# Designing a minibinder against YedF

A proline sits where a surface loop runs into a helix on the target, the sulfurtransferase-like selenium metabolism protein YedF from Planctomycetota. Around it lie a glycine, a glutamine, several leucines and many charged side chains. The binder was a helical protein of 90 residues. All structures and outcomes here were computed, and none was checked by experiment.

Target sequence: MAGQDASGGRSSPSIRDEAIVLSKKGMGFGPEDLCQTLLDKFLSITAEDEHVPKYLLLYSDGVKLALQGSPVSRLLRTLIDRGSKVLLCSTCLDYFQLKEKPLTGTPSCMSDIMNAMHEVAKVIYL

Starting binder: GGGGEVEEVDTFEDLKAWAYEMIDNKDLSNAQMFREVILPDVESHIRIWISRMDDKSPEEREEAIKEMREFYEEIERRIEELEKEAEAAQ

Here is the predicted structure of the unmutated complex.
Amino acid sequence: MAGQDASGGRSSPSIRDEAIVLSKKGMGFGPEDLCQTLLDKFLSITAEDEHVPKYLLLYSDGVKLALQGSPVSRLLRTLIDRGSKVLLCSTCLDYFQLKEKPLTGTPSCMSDIMNAMHEVAKVIYL
Amino acid sequence: GGGGEVEEVDTFEDLKAWAYEMIDNKDLSNAQMFREVILPDVESHIRIWISRMDDKSPEEREEAIKEMREFYEEIERRIEELEKEAEAAQ
């Protein structure tokens, strides 16, 4: 209890026991430009927080967020560098013919994505 | 580095650098992806870029929007020319 308070107060990255699901290009439902702006704000705040999620799980249209050229691709890289695992649905990448394109994150099968969902204490859907 | 690789896009200037490198290197694979995946979202992406410019006046943001649209239109034209060149070479 006491050992953390006095000397170890300077942060090192810590991982929240959670997965964030990115199944669309935006957050919520509504006008696409609004929803994509909201997702950008969510990821920007998450990437600046002292804690990062254990997983970001991208599937369906969400895999498009991981492309080089996406305005949020650097945010995903920042999260990876701080210890998050960004998993990209391989079936979705194949569907969109993106498997060999420059992507941020790791192509993963659906069973690995589901295992991540079951592993964490909290799954957050945007 | 040389050879047409650019790090992940963070700013609109990063996007421009990456896109022109793609064009200069005649990178058809990434040009196709840009046309099929990035260009359909251009207006949403411009809004994201503008939402990050909170230190600018409304007039400056409007000018930036115009410049961003002109960029995306130019890249679309350049991609079309690359695709035509590739078809002519078949």

In the starting model, the binder's third helix covered that proline, Pro71. Its second helix lay against target Leu67, and its N-terminal loop passed target Gln68, Arg74 and Arg77. Each round was compared with the parent, the leading design at the time.

## Round 1: V37H

Introducing V37H gave tighter predicted binding. Val37, in the binder's second helix, had rested against target Lys64 and Leu67. Histidine kept both and also reached target Phe96, while binder Ile38 settled against Leu67. The longer, flat side chain probably covered more of this largely nonpolar patch. The variant became the parent.

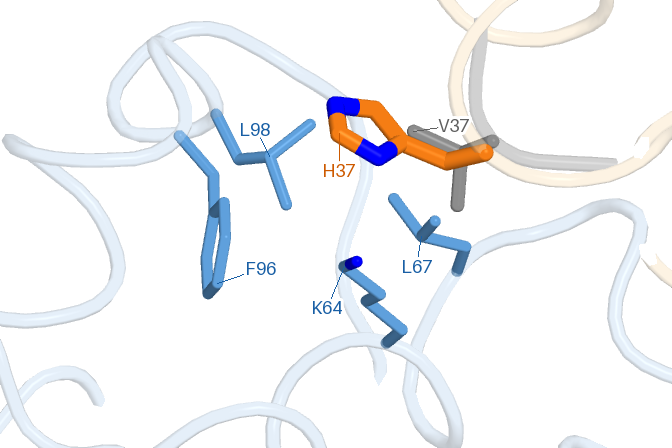
V37H, with the old side chain gray, the new one orange, and target Lys64, Leu67, Phe96 and Leu98 blue. Throughout, dashed lines are the polar contacts of just the one model drawn; the text goes by what most predictions agree on, which may be fewer bonds.

## Round 2: E7Y + S44T

The E7Y + S44T variant was predicted to bind far less tightly than the parent and was dropped. Binder residue 7 kept its backbone hydrogen bond to target Gln68, and Thr44 still met target Asp33 and Gln36. However, binder Asp41 and Ile48 lost their hold on Gln36, and Asp41 no longer packed against target Lys25. Threonine's extra methyl may have displaced the third helix, though the tyrosine could also have contributed.

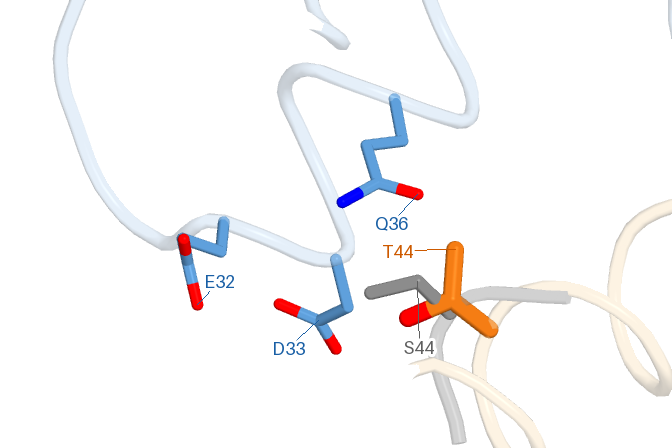
S44T beside target Glu32, Asp33 and Gln36.

## Round 3: M33I + S44F

With M33I + S44F, the binder was expected to bind far more weakly. It could not be placed reliably on the target, so the parent stayed. Binder Met33 had lain against target Leu67 and Lys101, and Ser44 against target Asp33 and Gln36. Branched isoleucine may have lacked methionine's reach, or phenylalanine may have crowded a polar spot.

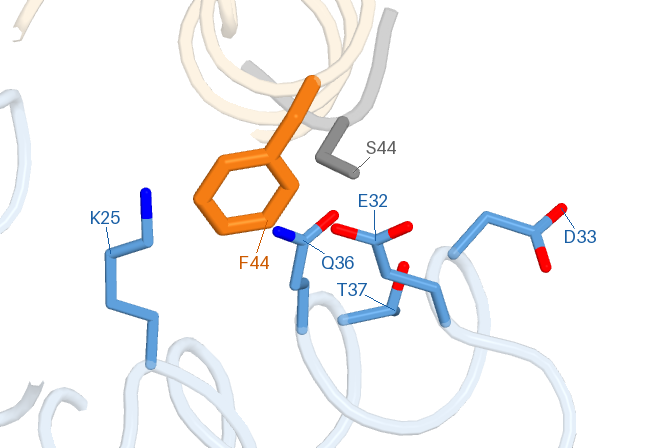
S44F with target Lys25, Glu32, Asp33, Gln36 and Thr37.

## Round 4: A86E

A86E made no real difference to predicted binding and was not kept. Neither alanine nor glutamate at this position in the binder's fourth helix made lasting contact with the target. A salt bridge appeared elsewhere, between binder Asp10 and target Arg74, without evident benefit.

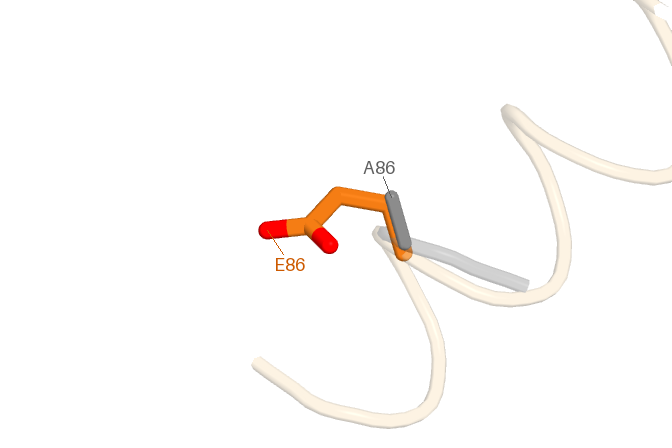
A86E, with no target residue close enough to draw.

## Round 5: D10S + L15F

Introducing D10S + L15F gave much looser predicted binding, and the pair was discarded. Binder Ser10 still lay against target Arg74, and Phe15 met target Gly69 more fully than leucine had. But binder Glu8 came away from target Arg74 and Arg77, losing its salt bridge to the latter. Removing an acid beside these arginines may have been costly, or the larger ring may have shifted the loop.

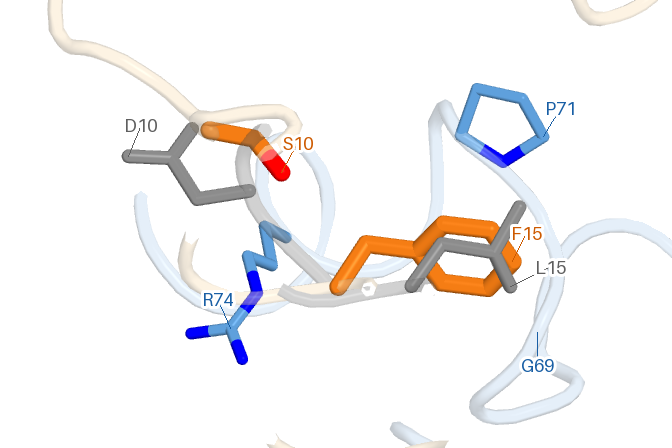
D10S + L15F near target Gly69, Pro71 and Arg74.

## Round 6: V9I

Taken alone, V9I was predicted to tighten binding, and it was carried forward. Valine in this binder loop had only grazed the target between Gln68 and Arg74, and isoleucine's contacts were just as light. Elsewhere, binder Ser29 gained a backbone hydrogen bond to target Lys101, Met33 reached target Gln68, and Ile38 reached target Ser70, although binder Glu8 lost its salt bridge to target Arg77. The extra carbon perhaps acted indirectly, by adjusting how the binder sat.

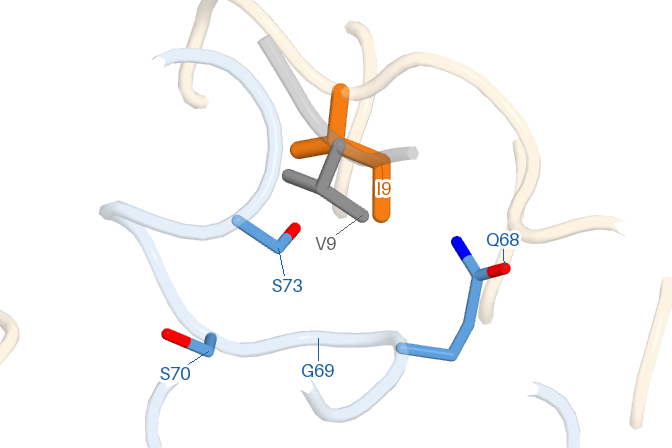
V9I alongside target Gln68, Gly69, Ser70 and Ser73.

## Round 7: V42G + A86E

With V42G + A86E, the binder was expected to bind more tightly, and both substitutions entered the parent. Neither position, in the binder's third and fourth helices, had steady contact with the target before or after, so the contacts did not explain the gain. A86E had been neutral on an earlier parent, which hinted at Gly42, but that substitution was never tried alone.

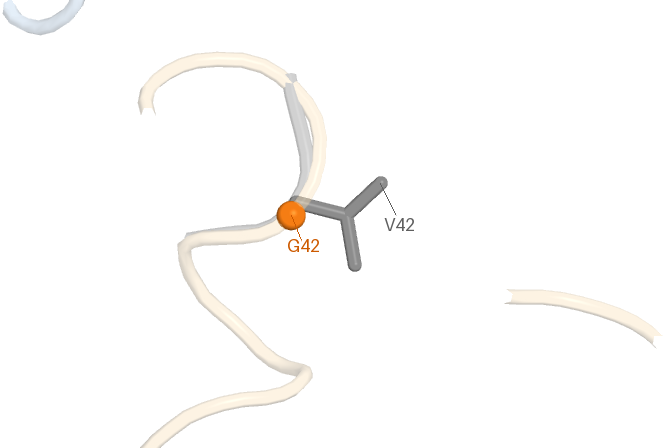
V42G, with no target residue near enough to be shown.

## Round 8: S29M

S29M weakened predicted binding and was set aside. Ser29, in the binder's second helix, had hydrogen-bonded to target Lys101 through both side chain and backbone. Methionine merely leaned on the lysine. Nonpolar contact was apparently a poor exchange for those bonds.

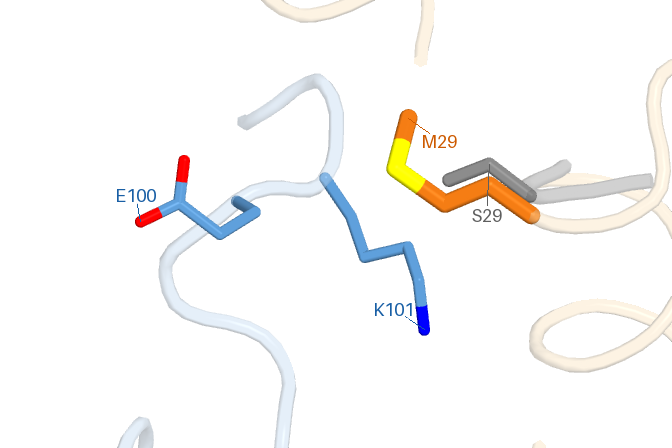
S29M next to target Glu100 and Lys101.

## Round 9: H45N

Introducing H45N produced a large drop in predicted binding, so the histidine stayed. Both side chains touched target Pro71 from the binder's third helix, and the contacts alone did not account for the loss. Aromatic rings stack well against proline, however, and asparagine's small amide probably made a poorer cover.

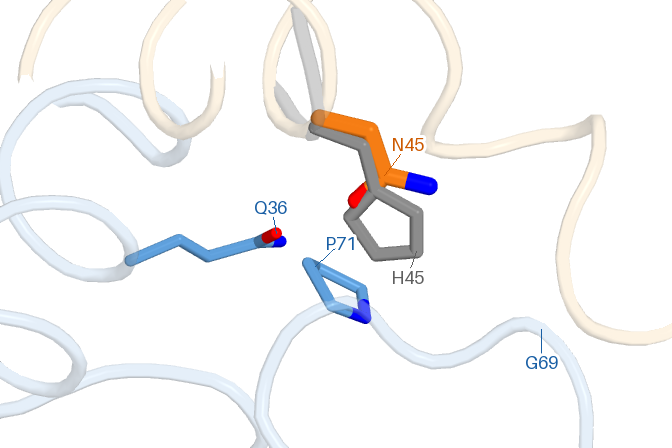
H45N with target Gln36, Gly69 and Pro71.

## Round 10: E7A

On its own, the E7A variant was predicted to bind about as tightly as the parent, and it was not adopted. Binder residue 7 bonded to target Gln68 through its backbone, which alanine did equally well. The glutamate side chain seemed dispensable.

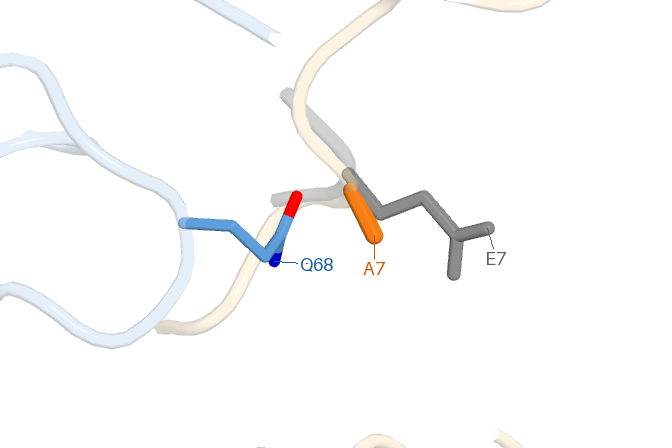
E7A beside target Gln68.

## Round 11: H37Y + R52Y

With H37Y + R52Y, the binder was expected to bind less tightly, and the parent was retained. By now binder His37 also touched target Leu98 and hydrogen-bonded to the backbone of target Phe96, and tyrosine reproduced all its contacts. Arg52, in the third helix, had formed a salt bridge with target Asp40 and a hydrogen bond to the backbone of Pro71. Tyr52 instead made neutral hydrogen bonds and packing contacts with target Asp40 and Arg74, while binder Asp10 lost Arg74. Position 52 looked the likelier cause, though it was not isolated.

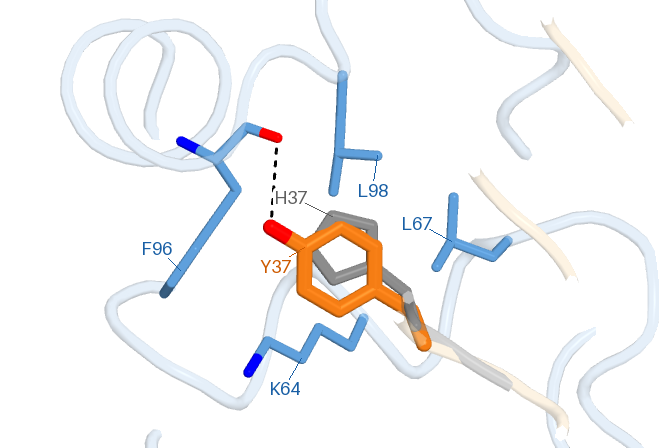
H37Y among target Lys64, Leu67, Phe96 and Leu98.

## Round 12: E5D + R52Q

E5D + R52Q lowered predicted affinity and was not kept. In the binder's N-terminal loop, the shorter Asp5 lost glutamate's salt bridge to target Arg77. Uncharged Gln52 gave up the bridge to target Asp40 and only brushed Pro71 and Arg74. Binder Asp10 also switched from target Arg74 to Arg77. Either broken charge pair could have mattered.

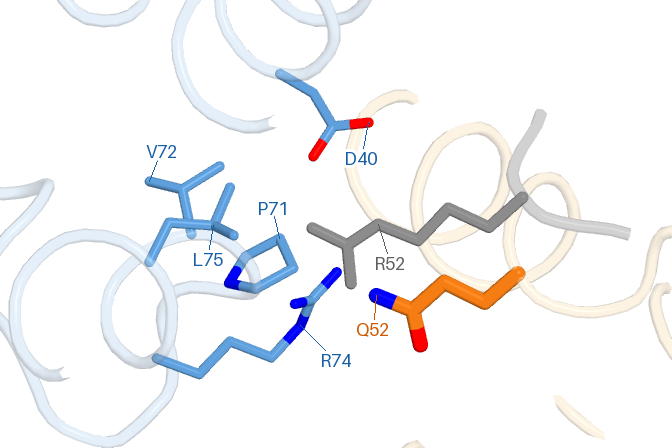
R52Q with target Asp40, Pro71, Val72, Arg74 and Leu75.

## Round 13: H37V

Introducing H37V gave looser predicted binding, so His37 remained. Valine still met target Lys64 and Leu67 but fell short of Phe96 and Leu98 and could not supply the side-chain hydrogen bond. Binder Met33 also lost target Gln68, and Ile38 lost Leu67. This reversal supported the idea that reach mattered here.

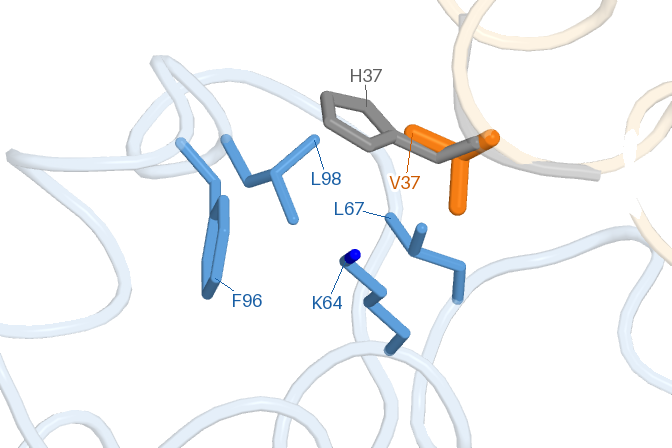
H37V facing target Lys64, Leu67, Phe96 and Leu98.

## Round 14: I9K + F34K

The I9K + F34K variant was predicted to bind far less tightly, yielded no dependable model of the complex, and was abandoned. Binder Ile9 and Phe34 had only skimmed the target around Gln68. These hydrophobic residues may have supported the binder's own fold, and lysines would also have added positive charge near a basic target surface.

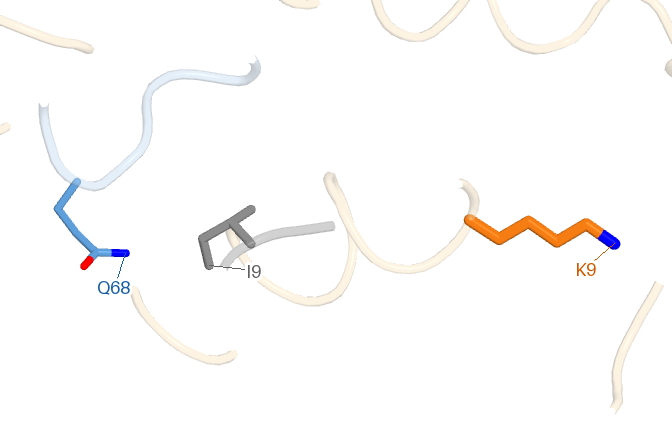
I9K near target Gln68, with the variant laid onto the parent's pose.

## Round 15: I9V + S44K

With I9V + S44K, the binder was expected to bind much more weakly, and the parent stood. Binder Val9 gained backbone hydrogen bonds to target Gln68, Ser73 and Arg74, and Lys44 added a salt bridge to target Glu32. Yet binder Asp10 lost its bridge to Arg74, Met33 left Gln68, and Asp41 stopped packing against target Lys25. Valine had already fared worse than isoleucine, and lysine's bulk may have added to the cost.

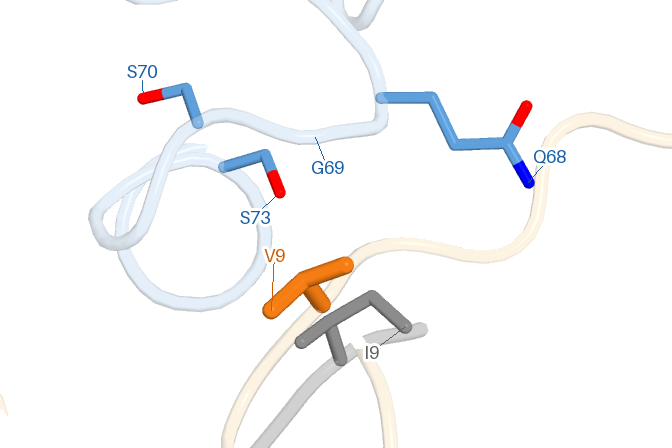
I9V along target Gln68, Gly69, Ser70 and Ser73.

## Round 16: G4K + E5D

G4K + E5D left predicted binding essentially unchanged and was not carried forward. Binder residue 4 traded a backbone hydrogen bond with target Leu103 for a salt bridge with target Glu100, while Asp5 again lost target Arg77. The changes may have cancelled, or this end of the loop may have mattered little, which would point to R52Q in round 12.

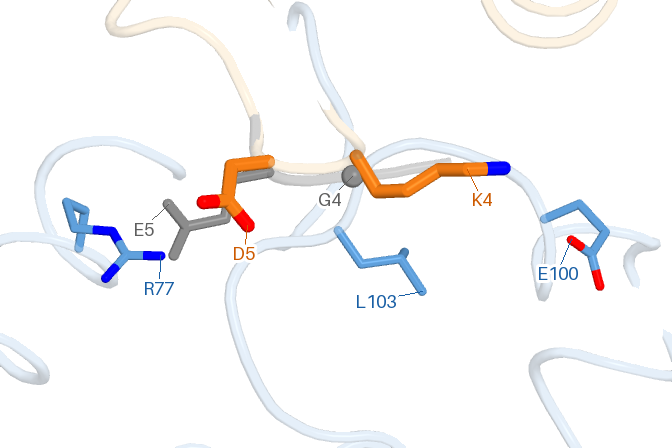
G4K + E5D with target Arg77, Glu100 and Leu103.

## Round 17: I9Y + S44H

Introducing I9Y + S44H gave far looser predicted binding, and the pair was rejected. Binder Tyr9 made no lasting target contact, while Val6 lost target Gln68 and Asp10 lost its packing against target Arg74. His44 kept target Asp33 and Gln36 and added Glu32. Either ring could have been too large for its place.

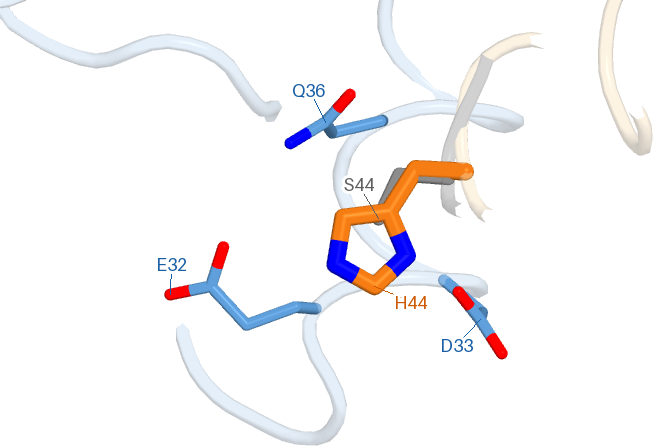
S44H against target Glu32, Asp33 and Gln36.

## What the predictions favor

The best design came from round 7 and carried V9I + V37H + V42G + A86E. It was predicted to bind far better than the starting binder, with a confidently modelled interface.

Final binder: GGGGEVEEIDTFEDLKAWAYEMIDNKDLSNAQMFREHILPDGESHIRIWISRMDDKSPEEREEAIKEMREFYEEIERRIEELEKEEEAAQ

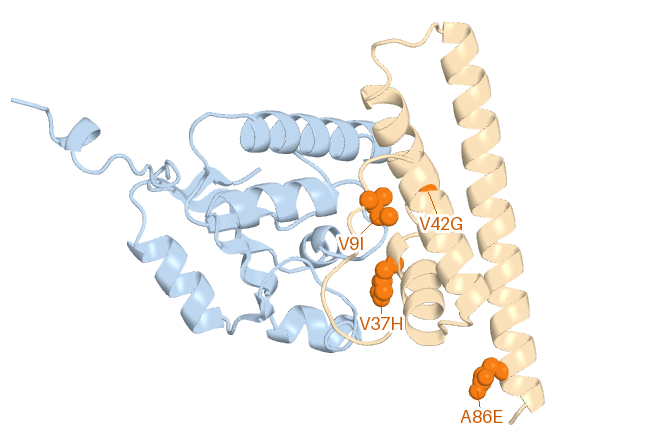
The final complex, with the target pale blue, the binder pale orange, and side chains that differ from the start as orange spheres.

The predictions favor covering target Pro71 with binder His45, Ile48 and Trp49, while Met33 and Ile38 lie against target Leu67. Binder position 37 wants enough reach for target Phe96 and Leu98, with a hydrogen-bond donor, as histidine provides. Isoleucine is preferred to valine at binder position 9.

Around this center, the models favor complementary polar groups: binder Ser29 at target Lys101, Arg52 at target Asp40, Asp41 at target Lys25, and Asp10 at target Arg74. Binder positions 7 and 86 tolerated the single substitutions tried, and the benefit of Gly42 with Glu86 remains unexplained.

The changes to avoid are shrinking His37 or His45, trading Ser29's hydrogen bonds for nonpolar bulk, and probably removing Arg52's charge or putting lysines in place of Ile9 and Phe34. Binder position 44 is best left small, since every larger residue there came with a heavy predicted loss, although always alongside a second substitution.